# An antibody Fv against a HigA family antidote protein

The target was an addiction module antidote protein of the HigA family, from Prevotellaceae.

Target sequence: MAVHPGMMIKPELDERGISQKEFAKILGTQPSHLSEVLNGKRALTTELAVKIENAIGLPAKILLSAQTQYELESTVEDNQHETVALTIPVRDRNLLQELVRKFGWACVF

Starting heavy (HC) and light (LC) chains, each numbered sequentially: VH: EVQLVESGGGLIQPGGSLRLSCVVSGFDVSVVVMSWIRQAPGKGLEWVSVIINKVDMHYADSVKGRFTISRDSSQNTLYLQMNSLRAEDTAVYYCARLGSLGGAWGQGTLVTVSS VL: DIQMTQSPSPLSASVGDRVTITCQASQDISKDLNWYQQKPGKAPKLLIHDASNLQAGVPSRFSGSGSGTDFTFTISSLQPEDIATYYCQQDKTNRYTFGGGTKVEIK

Backbone model:
Amino acid sequence: MAVHPGMMIKPELDERGISQKEFAKILGTQPSHLSEVLNGKRALTTELAVKIENAIGLPAKILLSAQTQYELESTVEDNQHETVALTIPVRDRNLLQELVRKFGWACVF
Amino acid sequence: EVQLVESGGGLIQPGGSLRLSCVVSGFDVSVVVMSWIRQAPGKGLEWVSVIINKVDMHYADSVKGRFTISRDSSQNTLYLQMNSLRAEDTAVYYCARLGSLGGAWGQGTLVTVSS
Amino acid sequence: DIQMTQSPSPLSASVGDRVTITCQASQDISKDLNWYQQKPGKAPKLLIHDASNLQAGVPSRFSGSGSGTDFTFTISSLQPEDIATYYCQQDKTNRYTFGGGTKVEIK
């Protein structure tokens, strides 16, 4: 089960005590645009991923890989249950561990 | 506990310079939006400057070109460098994190610019 | 810059009165308006954010409303401890302008 990168970003904002409105100002983006990305309603762009990394240290490569995996599963989900393994070069081991703990691994049928 | 403590105010002659400091505890000053607000004696609040991120800072027209906002993440401290001070810069200067998670203000430090 | 115009200033009222303060922005700021209370010798305290959302611990007699350019701050029943100066402040832009303030006094 792929996780939209917004689900990786939200807990980091909560941990740091940063509101979405404040974060939108930090990123130089519209609050509504950021909200849609954080809620999985809008794709994370490369430009925004780099800004997020510069602001809070979440690696853009990890965020974009999660976006790509999310899009892939959405595209091939019709009438099939498949497990997709994703290998991510991880520069922040604590973030990856937290993501795994909070969201778990997808079940295989 | 969130705490903001300003220092560096004092009496200075017109044309002089001061650097205000705001030591922050309870959050990381370098990853949030921080502002300086001033209040002249008996007057209202006036926004002075904001630091949004590493490359994005804004200033009130009355101080632009004379004041510089900055921060040092290793000391968790916000700064306001004030140059070419004028009598109308006399005020209590507050550092603050504005907005819904903010509302955090320091106690203020008085700057008096007088001959 | 966005000009913020508050009225009235000053304001005198009796304990128990409904007090209304208005704030007008020179251009549309959506709901990006905050209300602060300042007592003499103290730093301001945030009461209401985003036009109408009460901060935690703020008494329910305080309320705010409005959108666009016209905003209202209300104290439903004025108490003696509400003697203070009240400020609106916009955060629509990165230039956080304040209103001129409204000093509230008890008659």

All structures and effects described here were computed, and none was measured.

## The hydrogen-bonding rim and HC position 101

The first step combined HC N53Y with LC D91R and N94E, which seemed to hurt predicted binding greatly. HC Asn53 had hydrogen-bonded to the backbone of target Ile26, while LC Asp91 and Asn94 had engaged target Lys21 and Lys25. The variant could not be placed reliably, perhaps because arginine put a positive charge beside these lysines. The starting design remained the incumbent, the best so far.

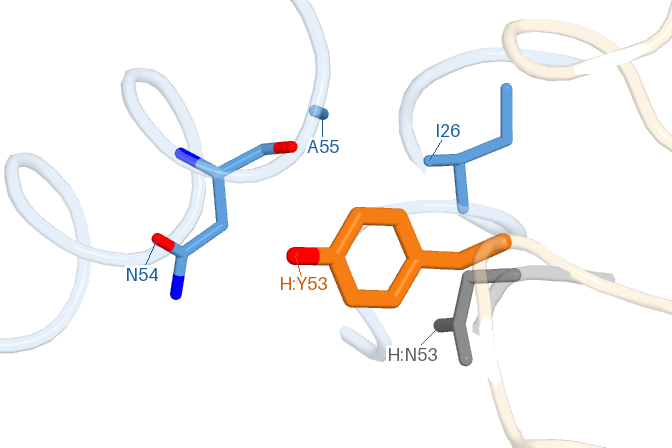
HC N53Y, overlaid on the earlier pose near target Ile26, Asn54 and Ala55, with the old side chain gray, the new one orange and target residues blue. These views use one predicted model apiece and draw its polar contacts as dashes; a bond that most other predictions lack is treated as absent in the text.

With HC V31A, N53R and L101N introduced, predicted affinity fell. HC Arg53 hydrogen-bonded to the backbone of target Lys25 and Ile26, and HC Asn101 to target Ser19 and Glu22. However, the leucine's packing against target Ile18 was lost, and HC Ala31 reached fewer neighbors than valine had. New polar bonds may not have repaid the loss of nonpolar contact.

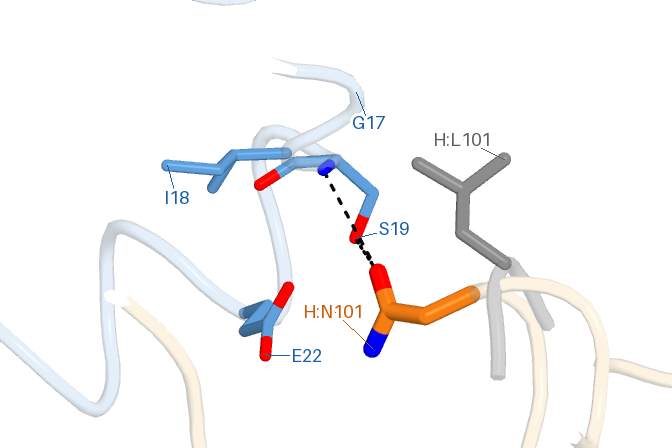
HC L101N beside target Gly17, Ile18, Ser19 and Glu22.

The HC K54I and L101W variant was also judged detrimental in the model. HC position 54 lost its light contact with target Asn54. Where HC Leu101 had rested against target Ile18 and Ser19, tryptophan only grazed Ser19, and the pose shifted, suggesting that the large ring fitted poorly.

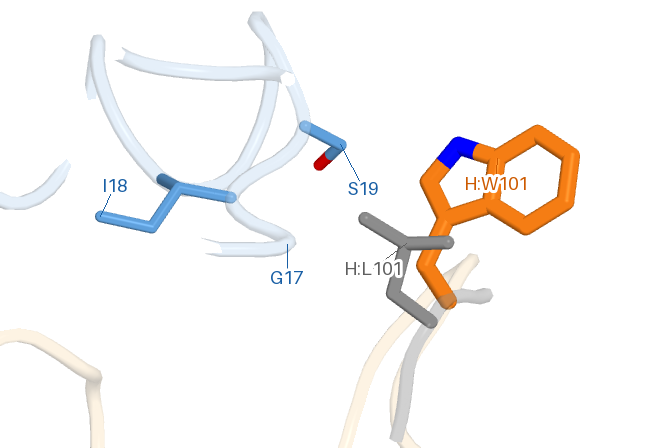
HC L101W beside target Gly17, Ile18 and Ser19.

## The loops around target Glu22 and Lys25

For predicted binding, HC V33P with LC D91Y was strongly detrimental. No dependable complex emerged. HC Val33 had made a backbone hydrogen bond to target Glu22, which proline, lacking an amide hydrogen, cannot donate. Tyrosine likewise could not replace the salt bridge from LC Asp91 to target Lys21.

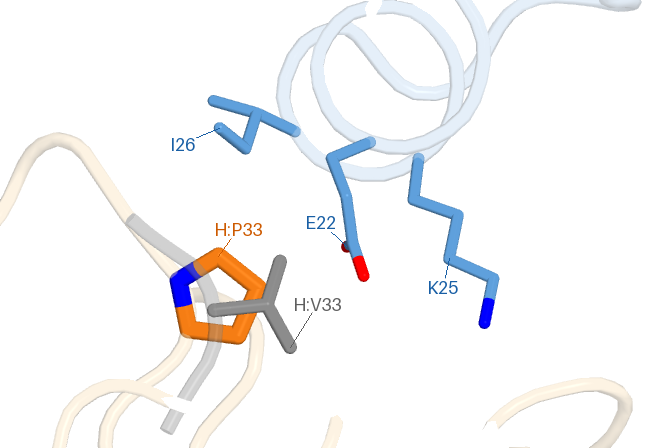
HC V33P beside target Glu22, Lys25 and Ile26.

The variant carrying HC S100N and LC Y96F was predicted to bind more strongly than the incumbent, and replaced it. HC Asn100 brushed target Lys21 as well as Ser19. LC Phe96 lay against target Lys25 as tyrosine had, so the hydroxyl appeared dispensable. These small differences did not clearly explain the gain.

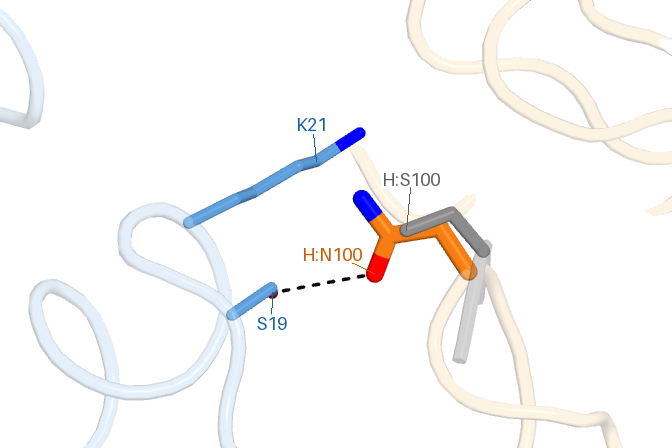
HC S100N beside target Ser19 and Lys21.

The likely effect of HC V31T and N100H with LC F96W was much weaker binding. The model found no trustworthy arrangement. Larger side chains might have crowded target Ser19 and Lys25, while threonine brought a hydroxyl near target Ile18, but their effects could not be separated.

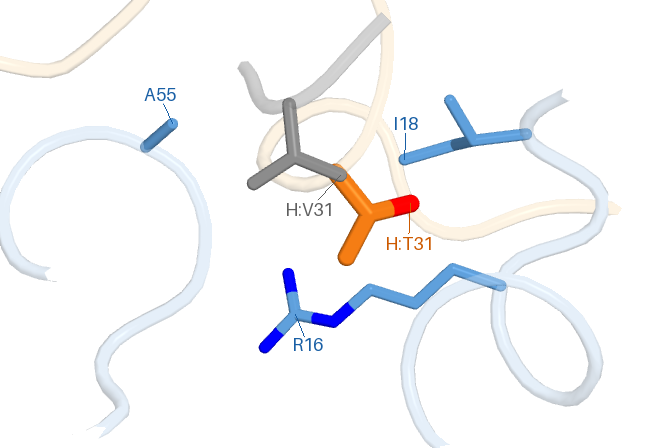
HC V31T beside target Arg16, Ile18 and Ala55.

HC V33A with LC K92Y appeared to hurt modelled binding badly. HC Val33 had fitted against target Glu22 and Ile26. Alanine only skimmed Ile26 and lost the backbone bond to Glu22, although HC Ile52 now pressed against Ile26. LC position 92 stayed in marginal contact with target Lys25, making the loss of valine the likelier cause.

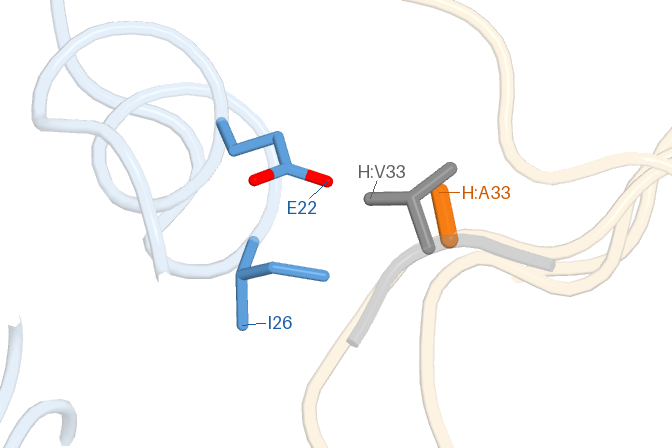
HC V33A beside target Glu22 and Ile26.

When HC V33L, M34I and I52A were introduced, computed affinity fell sharply. HC Leu33 kept the backbone bond to target Glu22 but leaned on Lys25 instead of Ile26. HC Ala52 remained peripheral, and HC position 34 had no lasting target contact in either form. Valine's compact, branched shape may have suited this site better, although the other substitutions could also have contributed.

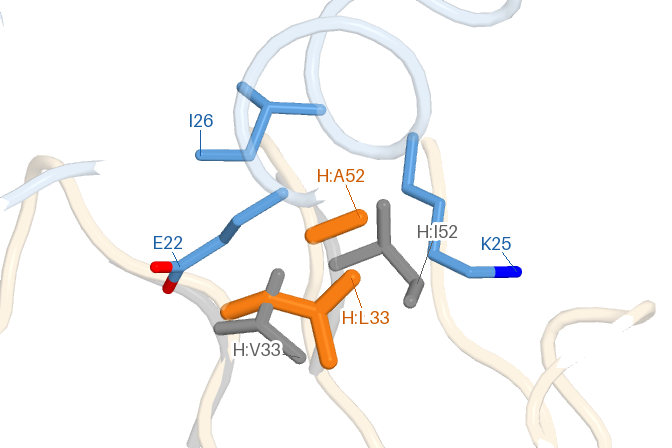
HC V33L and I52A beside target Glu22, Lys25 and Ile26.

## CDR-H3 and the target loop

The combination of HC D56E, HC G102F and LC K92Y was scored as beneficial and became the incumbent. HC Gly102 had made no consistent contact, whereas phenylalanine covered target Gly17, Ile18 and Ser19. HC Glu56 stayed clear of the target, and LC Tyr92 still only grazed target Lys25. Burying loop surface under the ring was therefore the most plausible source of the gain.

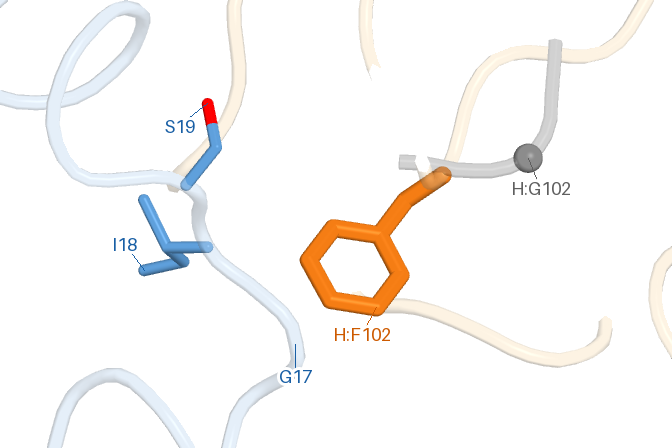
HC G102F beside target Gly17, Ile18 and Ser19.

For modelled binding, HC V31T, N100G and F102Q together were detrimental. HC Val31, by then settled against target Ile18, gave way to a threonine with only glancing contacts. HC Gly100 lost a light touch on target Glu22, and HC Gln102 did not hold the loop at all. The result was consistent with a preference for nonpolar cover around Ile18.

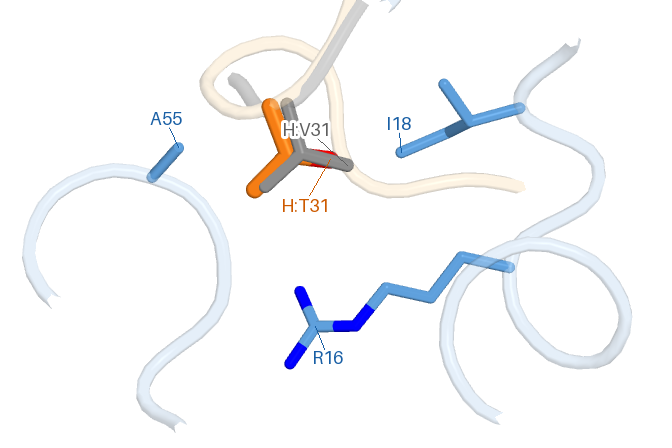
HC V31T beside target Arg16, Ile18 and Ala55.

## The charged contacts

The LC D50E and D91S variant was a far weaker predicted binder than the incumbent. LC Glu50 preserved the salt bridge to target Lys21. LC Ser91 kept the backbone hydrogen bond to target Lys25 but lost its own bridge to Lys21. The missing charge probably mattered, though the longer glutamate might also have fitted less well.

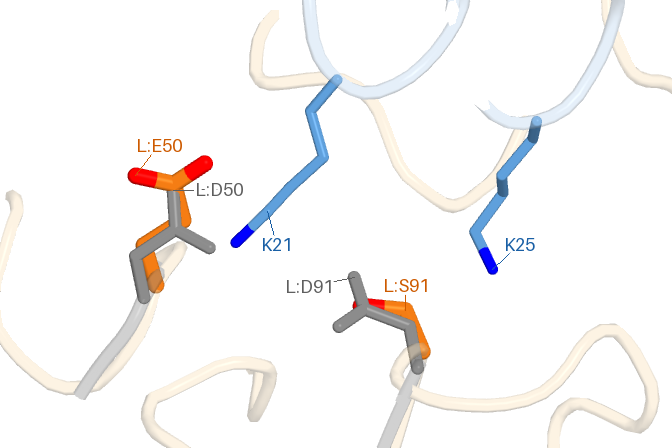
LC D91S and D50E beside target Lys21 and Lys25.

The expected effect of HC R97Y with LC D32F was a large loss of binding. HC Arg97 had paired with target Glu22 and hydrogen-bonded to the backbone of target Gly17, while LC Asp32 had paired with target Lys21. Neutral rings could sustain neither salt bridge, which may explain why no convincing complex formed.

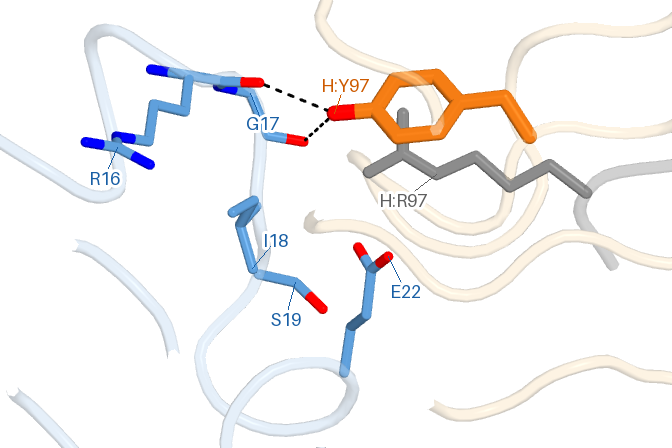
HC R97Y beside target Arg16, Gly17, Ile18, Ser19 and Glu22.

## Heavy-chain contacts from target Gly17 to Ile26

HC V33K with F102L seemed to damage predicted binding severely. The binder's position became uncertain. Although target Glu22 was nearby, a long, charged lysine presumably could not copy the fit of HC Val33 against target Ile26. Leucine also removed the flat ring from the target loop.

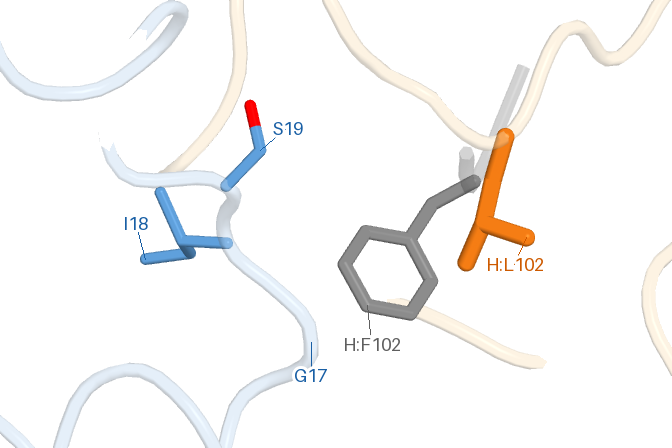
HC F102L, overlaid on the earlier pose near target Gly17, Ile18 and Ser19.

With HC R97Y and LC F96I introduced, predicted affinity dropped steeply. Again no reliable complex was found. Isoleucine took away the aromatic face beside target Lys25, but a second collapse with R97Y, this time with LC Asp32 intact, suggested that the arginine was important.

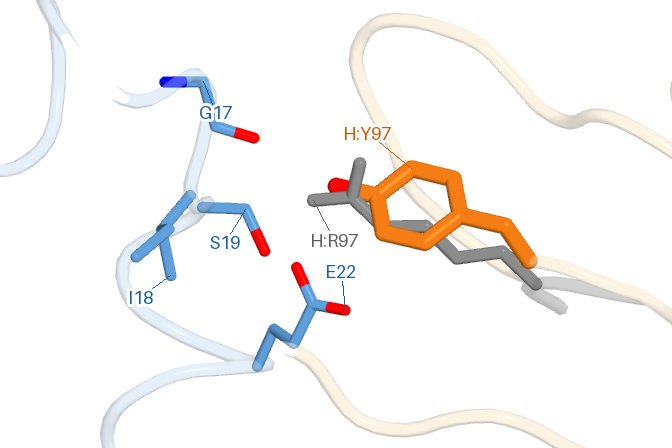
HC R97Y, overlaid on the earlier pose near target Gly17, Ile18, Ser19 and Glu22.

The model rated HC N53L with N100R as highly detrimental. It could not settle on a binding mode. Leucine's side chain could not donate a hydrogen bond to the backbone of target Ile26, and arginine may have been too bulky or too positive near target Ser19 and Lys21.

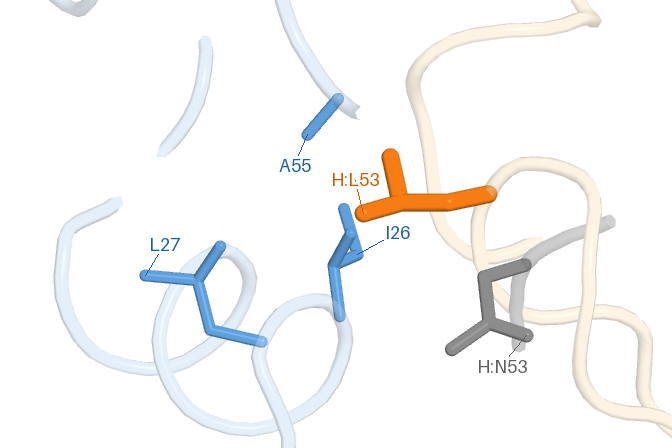
HC N53L, overlaid on the earlier pose near target Ile26, Leu27 and Ala55.

For predicted binding, HC F102Y with G103A was beneficial, and the variant became the incumbent. HC Tyr102 covered target Gly17, Ile18 and Ser19 just as phenylalanine had, and HC Ala103 made no persistent contact. Alanine might have stiffened CDR-H3, but the contacts left the gain unexplained.

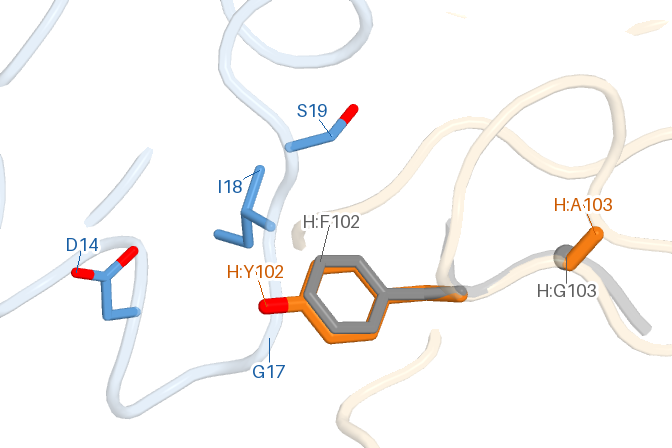
HC F102Y and G103A beside target Asp14, Gly17, Ile18 and Ser19.

## The resulting interface

The best design carried HC D56E, S100N, G102Y and G103A with LC K92Y and Y96F. It was predicted to bind far better than the starting design, through a confidently modelled interface.

Its sequence was: VH: EVQLVESGGGLIQPGGSLRLSCVVSGFDVSVVVMSWIRQAPGKGLEWVSVIINKVEMHYADSVKGRFTISRDSSQNTLYLQMNSLRAEDTAVYYCARLGNLYAAWGQGTLVTVSS VL: DIQMTQSPSPLSASVGDRVTITCQASQDISKDLNWYQQKPGKAPKLLIHDASNLQAGVPSRFSGSGSGTDFTFTISSLQPEDIATYYCQQDYTNRFTFGGGTKVEIK

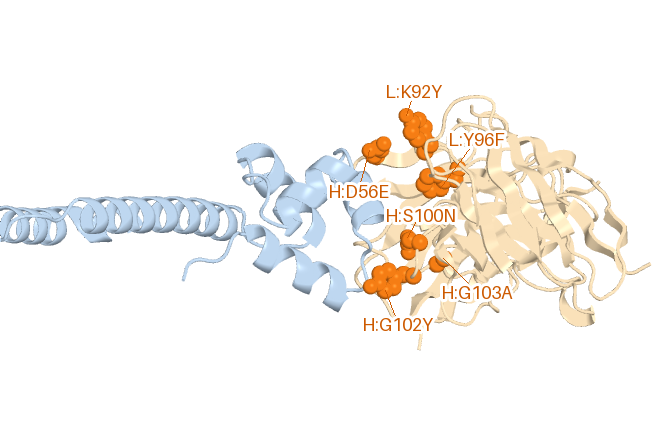
The whole final complex, with the target pale blue, the binder pale orange and side chains that differ from the start shown as orange spheres.

Because substitutions came in groups, preferences at single positions remained inferences. The predictions favored complementary charges: LC Asp32, Asp50 and Asp91 around target Lys21, and HC Arg97 linking target Glu22 to the Gly17 backbone. They favored compact valines at HC positions 32 and 33 against target Glu22, with Val33 also reaching Ile26, and HC Asn53 as a donor to the Ile26 backbone. Target Lys25 was best served by the ring of LC Phe96 and hydrogen bonds from LC Asp91, Thr93 and Asn94. The target loop from Gly17 to Ser19 favored an aromatic ring at HC position 102, flanked by HC Val31 and Asn100.

The predictions argued against removing the salt-bridging charges, resizing HC Val33, or placing asparagine or tryptophan at HC position 101. They also disfavored trading nonpolar cover of target Ile18 for polar side chains, even where new hydrogen bonds appeared.